Changing a minibinder for a bacterial WYL domain-containing protein

Target sequence: MLDVVAFEPAGDRRWRFPVAALELENSRSDDRVAYSLWKVLCVRAALRVVFCYRRDATEGVALVRHLTDHVVRPMGIVERSNLGGETLLVVGSRDEAATFPYGFFKEWRLDPNTGRFARG

Starting binder, 63 residues: MIKYEVFTVKLSKIDEVKTKNPGVRFIVNYLARLLKKYLAEKRAKSSSSSADDLTYTIIVFLR

The predicted pose of the binder on its target:
Amino acid sequence: MLDVVAFEPAGDRRWRFPVAALELENSRSDDRVAYSLWKVLCVRAALRVVFCYRRDATEGVALVRHLTDHVVRPMGIVERSNLGGETLLVVGSRDEAATFPYGFFKEWRLDPNTGRFARG
Amino acid sequence: MIKYEVFTVKLSKIDEVKTKNPGVRFIVNYLARLLKKYLAEKRAKSSSSSADDLTYTIIVFLR
Repeated sequence: MLDVVAFEPAGDRRWRFPVAALELENSRSDDRVAYSLWKVLCVRAALRVVFCYRRDATEGVALVRHLTDHVVRPMGIVERSNLGGETLLVVGSRDEAATFPYGFFKEWRLDPNTGRFARG
Repeated sequence: MIKYEVFTVKLSKIDEVKTKNPGVRFIVNYLARLLKKYLAEKRAKSSSSSADDLTYTIIVFLR
């Protein structure tokens, strides 16, 4: 189950798909973050977000590489191209607590063409 | 039993979200800023309007 979802205003329509899906993952396990990323990738949404935490920026980069190698790159090129929308990893660096929230959180944006995340 | 909170957020009023839970307030405001940055500005640009006029319903599921 997703942790947070967003919808555009309903107007008169009652059956809507979310425009955004967000997972909060507090675990230090790379595989649990990978599962959260996989969950949001399974959702038909325009914006997909995983919030997670590491000790510092170096470990954050290592996490992003793990997710690239084990979740995104195993997807076929057609699957990535058909995702649509934006997919973000928001990685907090616990050692940078003084810069909360924006320096503390590093945002990584999926490039579906290369299958890599880049700092946004 | 699934508990949740529902927020109607106008993008001009992101930091005005009211809840007793500071974690929920933070995530709702953060997601609203992401919606503005990655979705609303593109939609407003194509319709010649302001992203700040857009409103989203955000649902946070609680444990």

The site is a set of target strands and nearby loops. The binder's first helix lies across a hydrophobic face that includes target L22, L47, V49, F51 and L88, with charged residues around its rim. The binder's second strand pairs with the target backbone at D3, V5 and F7. All structures and binding effects here are computed, not measured, and may be mistaken.

Each candidate changes the baseline, the best design so far, which is initially the starting binder.

Could you say whether R63→Y, at the binder's C-terminus, is favourable for binding?

Result: It is predicted to be neutral, so the baseline stays. R63 forms a salt bridge with target D3, whereas tyrosine hydrogen-bonds to the backbone of target L2. One polar contact may simply offset the other.

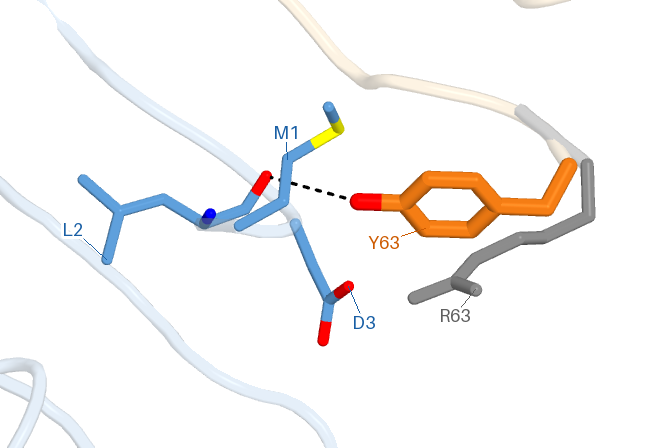
R63→Y near target M1, L2 and D3, with the old side chain gray, the new one orange and target residues blue. Each close-up shows one of several predicted models, with close polar atoms joined by dashes; some don't hold up in repeat predictions, and the text doesn't count them.

Does R33→K, in the binder's helix, bind more tightly or more loosely than the baseline?

Result: Neither; predicted binding is similar, and R33 stays. Arginine packs against target Y102 and hydrogen-bonds to it, while lysine finds no lasting partner. Binder F26 also loses touch with target P101. These contacts appear dispensable.

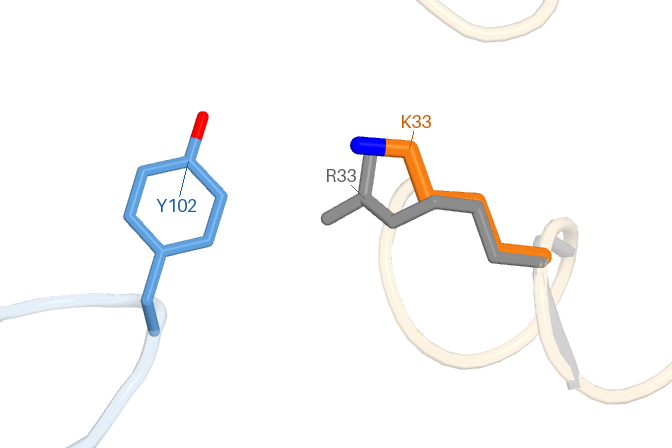
R33→K beside target Y102.

If built, would the helix variant L34→E beat the baseline?

Result: Probably not; it is predicted to fall short and is dropped. L34 rests on target V49 and L88. Glutamate keeps only L88 and brings a negative charge near target E107. The helix gains some contacts elsewhere but loses those with target Y102 and between binder Y30 and target F105. A charge on a hydrophobic patch, beside a like charge, is the likely problem.

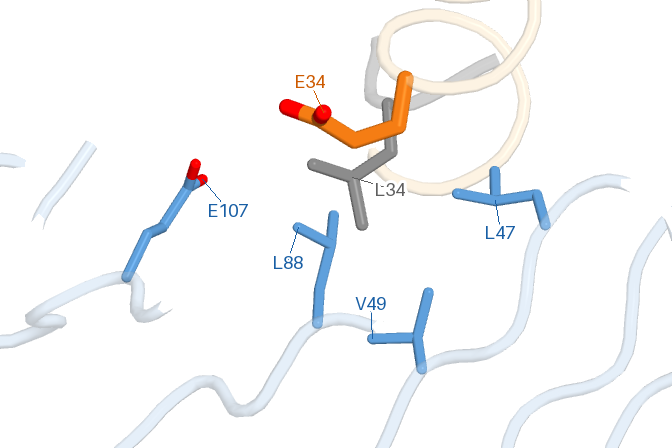
L34→E with target L47, V49, L88 and E107.

Is F26→Y, early in the helix, a favourable change?

Result: The prediction is neutral, and F26 stays. Phenylalanine nestles among target F51, F100, P101 and F105. Tyrosine, with its added hydroxyl, holds only F100 and F105, and binder R33 lets go of target Y102. An aromatic ring with part of this packing seems sufficient.

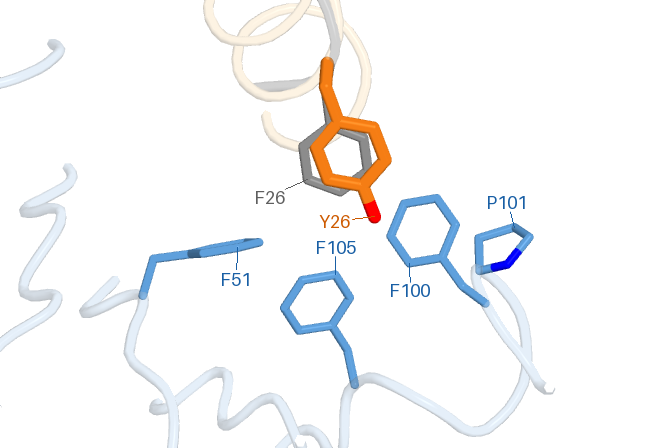
F26→Y among target F51, F100, P101 and F105.

Does K42→L/R43→K, late in the helix, tighten or loosen binding?

Result: Neither, by prediction, and the pair is set aside. Leucine gives up K42's salt bridge with target E86, but also removes a positive charge near target R109, so the effects may cancel. K43 keeps arginine's salt bridge with target E8 without its packing, and binder Y30 gains contact with target Y102.

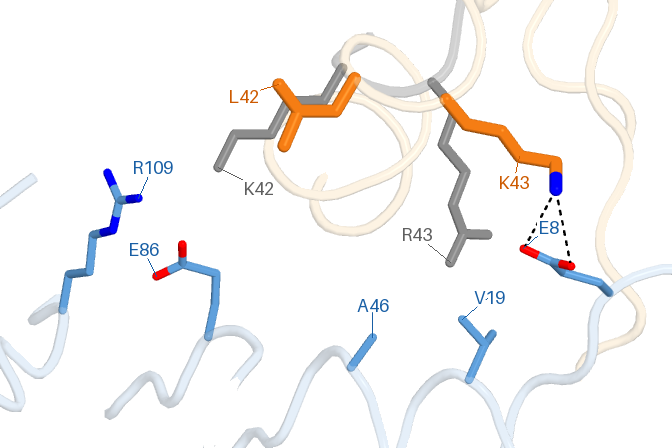
K42→L/R43→K with target E8, V19, A46, E86 and R109.

Would the helix variant N29→K outdo the baseline?

Result: Probably not; they are predicted to be even, so N29 stays. Neither side chain holds a steady contact with the target. Elsewhere, binder R33 trades its hydrogen bond to target Y102 for a salt bridge with target E107, and some packing shifts, to no apparent net effect.

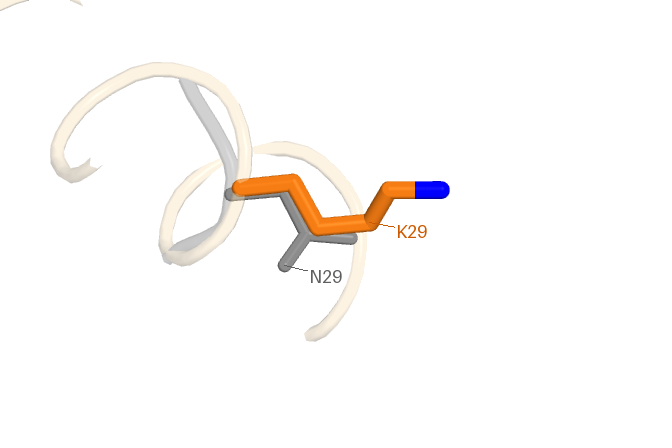
N29→K, with no target residue close enough to draw.

Could you say whether T57→E, in the binder's second strand, helps binding?

Result: Yes, it is predicted to be favourable, and this candidate becomes the baseline. Both residues hydrogen-bond through the backbone to target F7, but the longer, negatively charged glutamate also forms a salt bridge with target R16. Binder T55 gains packing on target P9 too. Adding a charge pair while preserving the strand pairing plausibly explains the gain.

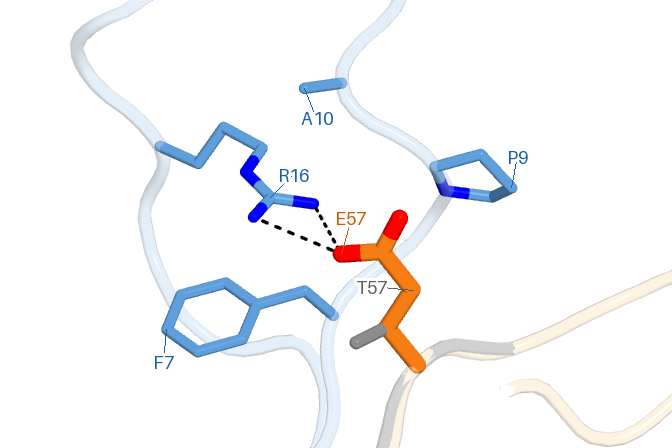
T57→E with target F7, P9, A10 and R16.

Does L35→Q, in the helix, bind more tightly or more loosely than this baseline?

Result: More loosely, according to the prediction, so L35 stays. Leucine packs against target L47, whereas glutamine only grazes target A6, V19, A20 and L47. Binder L39 also loses target V19. These nonpolar side chains offer an amide no hydrogen bonds to replace those it makes with water, which probably accounts for the loss.

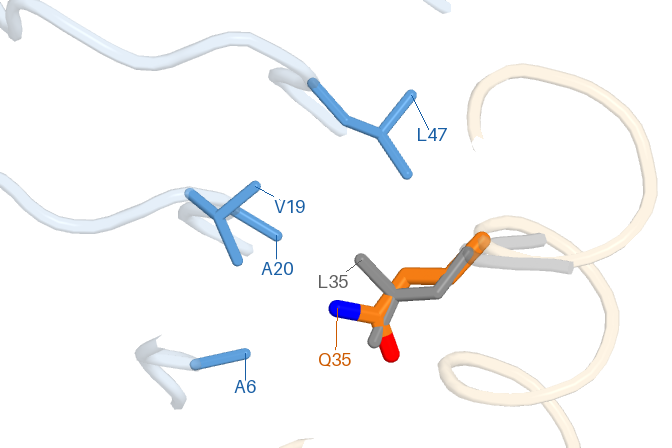
L35→Q among target A6, V19, A20 and L47.

If built, would the helix variant Y30→V bind better than the baseline?

Result: Probably not; the two are modelled as even, and Y30 stays. Tyrosine spans target F51, V90, F105 and E107, hydrogen-bonding to the last, while the small valine reaches only F51. Binder L39 loses target L47, but binder F26 gains target F51, and binder I27 and L31 gain target V4. That repacking may make up for the missing ring.

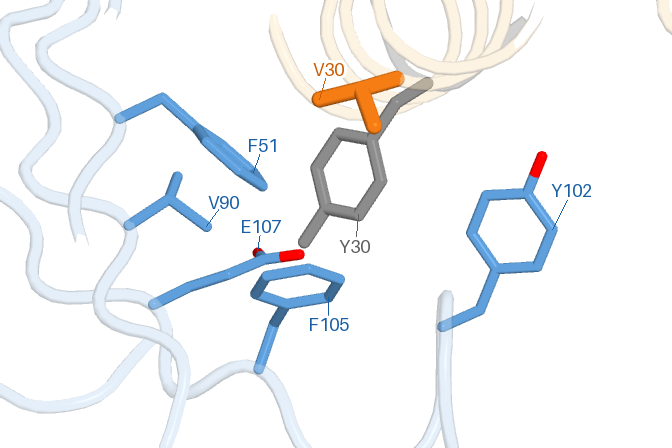
Y30→V with target F51, V90, Y102, F105 and E107.

Is the helix change R33→K favourable now that the binder carries E57?

Result: It is again predicted to be neutral and is not kept. Lysine once more gives up arginine's packing and hydrogen bond with target Y102. The same outcome on two baselines suggests that this contact contributes little.

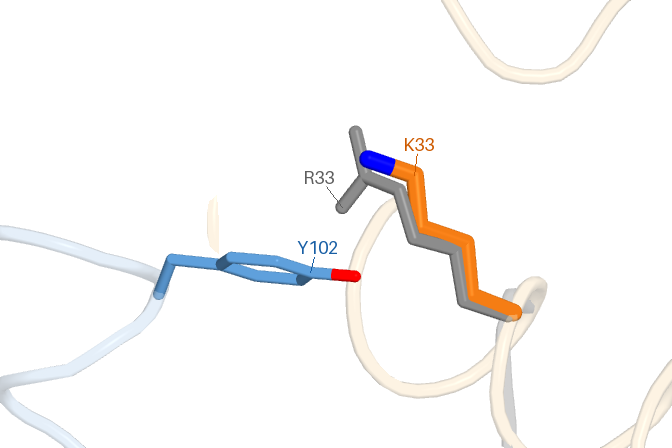
R33→K next to target Y102.

Does L35→I, in the helix, make binding tighter or looser?

Result: Neither; it is expected to bind about as well, so the baseline stands. Isoleucine leans on target A20 where leucine leans on target L47, and binder F26 picks up target F51. Taken with the glutamine candidate, this suggests that hydrophobic character matters more here than exact shape.

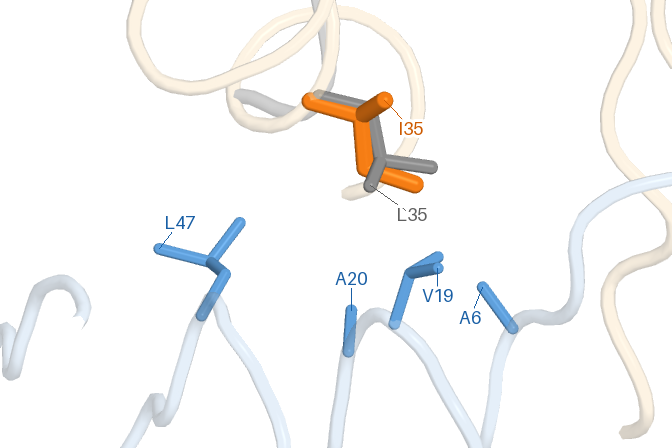
L35→I among target A6, V19, A20 and L47.

Would the helix variant I27→T beat the baseline?

Result: Probably not; the prediction is a tie, and I27 stays. Isoleucine touches target L22, L24 and F51, while the smaller, more polar threonine retains only L24. The contacts do not explain why this lost packing costs so little.

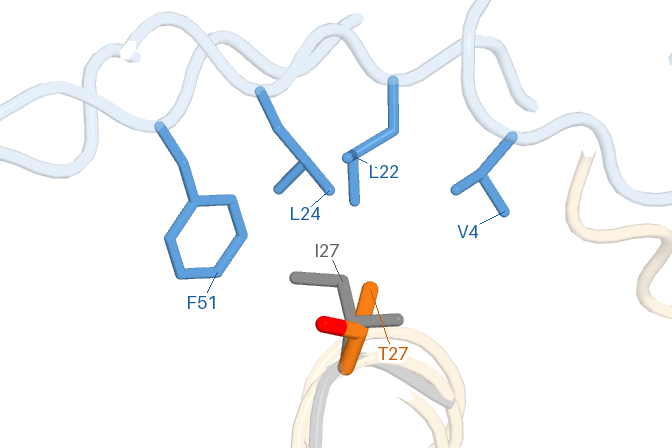
I27→T with target V4, L22, L24 and F51.

Could you say whether Y56→F/E57→N, in the second strand, is favourable?

Result: No, it is predicted to be unfavourable, and both changes are dropped. F56 packs on target E8 and V19 just as tyrosine does. N57 keeps the backbone hydrogen bond to target F7 but, being uncharged, loses the salt bridge with target R16. That loss is the likelier cause and fits the earlier T57→E outcome, although neither change is tested alone.

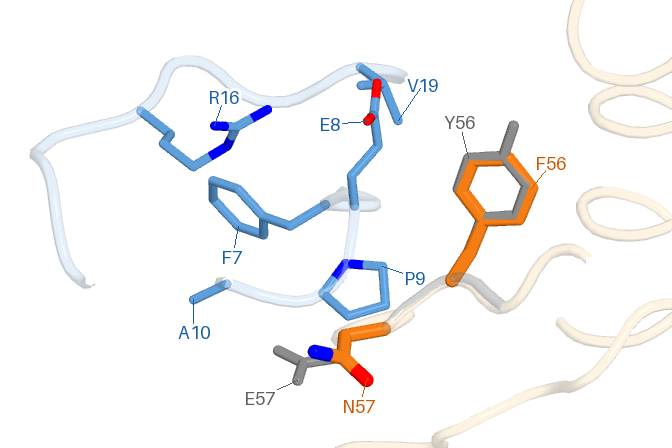
Y56→F/E57→N with target F7, E8, R16 and V19.

Does F61→M, further along that strand, bind more tightly or more loosely?

Result: Neither; computed binding is about the same, and F61 stays. Both residues pack against target D3 and hydrogen-bond to it backbone to backbone. That bond needs no particular side chain, and the flexible methionine seems an adequate substitute for the ring.

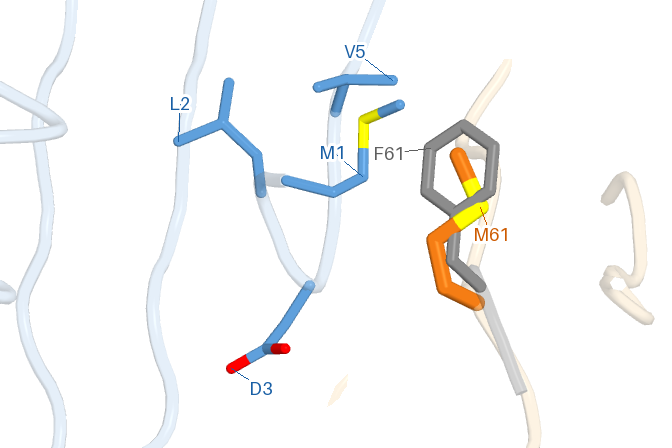
F61→M with target M1, L2, D3 and V5.

If built, would Y38→D/I59→K, changing both helix and strand, beat the baseline?

Result: Probably not; they are predicted to be level, and neither change is kept. Aspartate exchanges tyrosine's packing on target L47, E86, L88 and R109 for a salt bridge with R109. K59 retains isoleucine's backbone bond and packing with target V5 but loses target F7. Binder K37 now lies near the like-charged target R109, and the helix sheds some further packing. The new salt bridge may compensate, but the two changes cannot be judged separately.

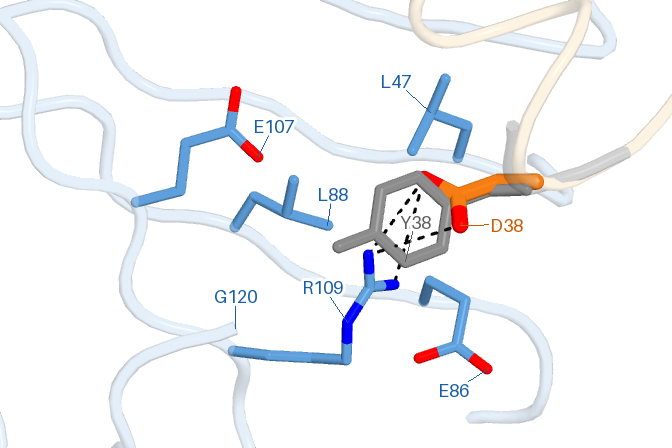
Y38→D with target L47, E86, L88, E107 and R109.

Is Y56→N, in the second strand, a favourable change?

Result: No, the prediction is unfavourable, so Y56 stays. Tyrosine lies against target E8 and V19, while the short, polar asparagine makes no lasting contact. Binder L39 also loses target V19, A46 and L47. New contacts, including a salt bridge from binder E41 to target R109, evidently fail to compensate. The ring may both pack on the target and help seat the neighbouring helix.

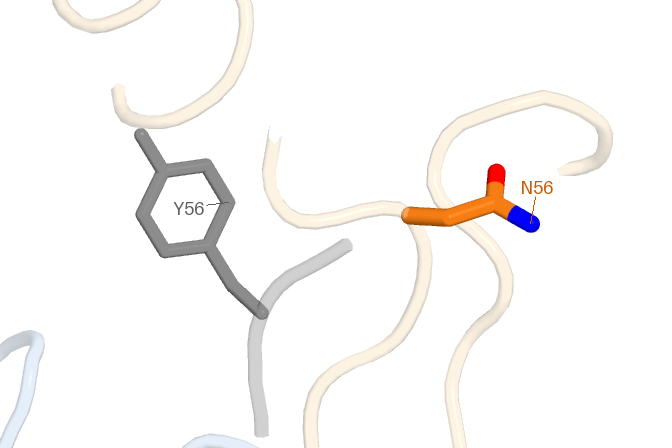
Y56→N, with the old binder laid onto the new pose and no target residue close enough to draw.

Does N29→K/L39→I, both in the helix, bind more tightly or more loosely than the baseline?

Result: More tightly, by prediction, and both changes are carried forward. Position 29 still has no steady target partner. I39 keeps leucine's packing on target A46 and L47 but loses target V19, while binder F26 gains target F51. These contacts offer no clear explanation. N29→K alone is neutral on the earlier baseline, but L39→I is never tested alone, so the credit belongs to the pair.

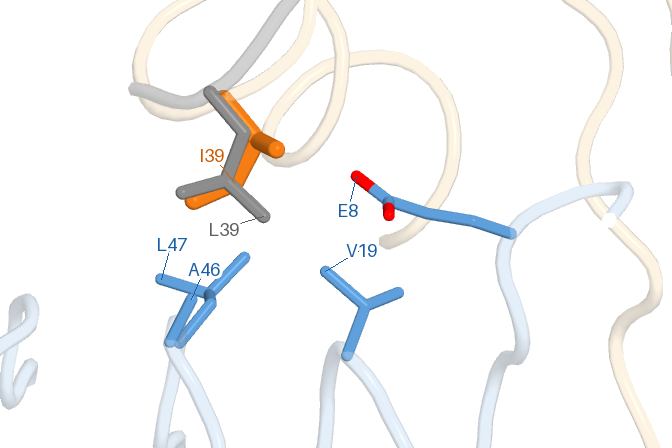
L39→I with target E8, V19, A46 and L47.

The best design overall carries N29→K/L39→I/T57→E. It is predicted to bind better than the starting binder, and its interface is modelled with confidence.

Final sequence: MIKYEVFTVKLSKIDEVKTKNPGVRFIVKYLARLLKKYIAEKRAKSSSSSADDLTYEIIVFLR

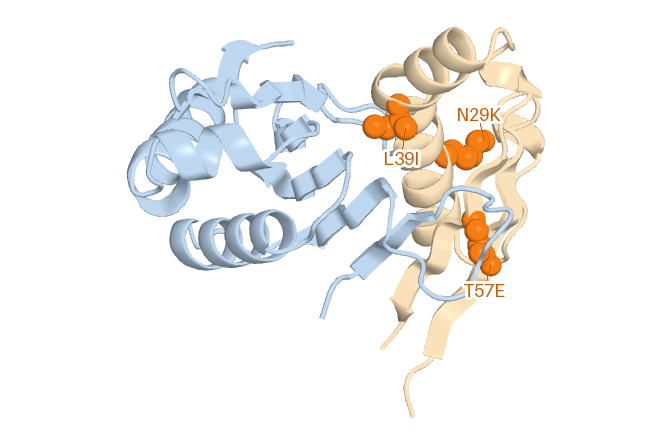
The whole final complex, with the target pale blue, the binder pale orange and side chains that differ from the start as orange spheres.

The predictions favour a binder whose helix covers the target's hydrophobic face while a strand pairs with target D3, V5 and F7. On the helix, they favour leucine at 34 against target V49 and L88, and leucine or isoleucine at 35 near target L47 and A20. Isoleucine at 39, against target A46 and L47, is favoured in combination with lysine at 29. On the strand, they favour an aromatic ring at 56 over target E8 and V19, and glutamate at 57 to meet target R16.

Binder F26 and Y30 pack around target F51 and F105, and binder K37, K42 and R43 pair with target E107, E86 and E8, but not all of these contacts appear essential. Binder positions 26, 27, 30, 33, 61 and 63 each accept the substitution tried without a clear predicted cost. What the predictions discourage is a negative charge at 34, a polar amide at 35, a small polar residue in place of the ring at 56 and, probably, giving up the charge at 57.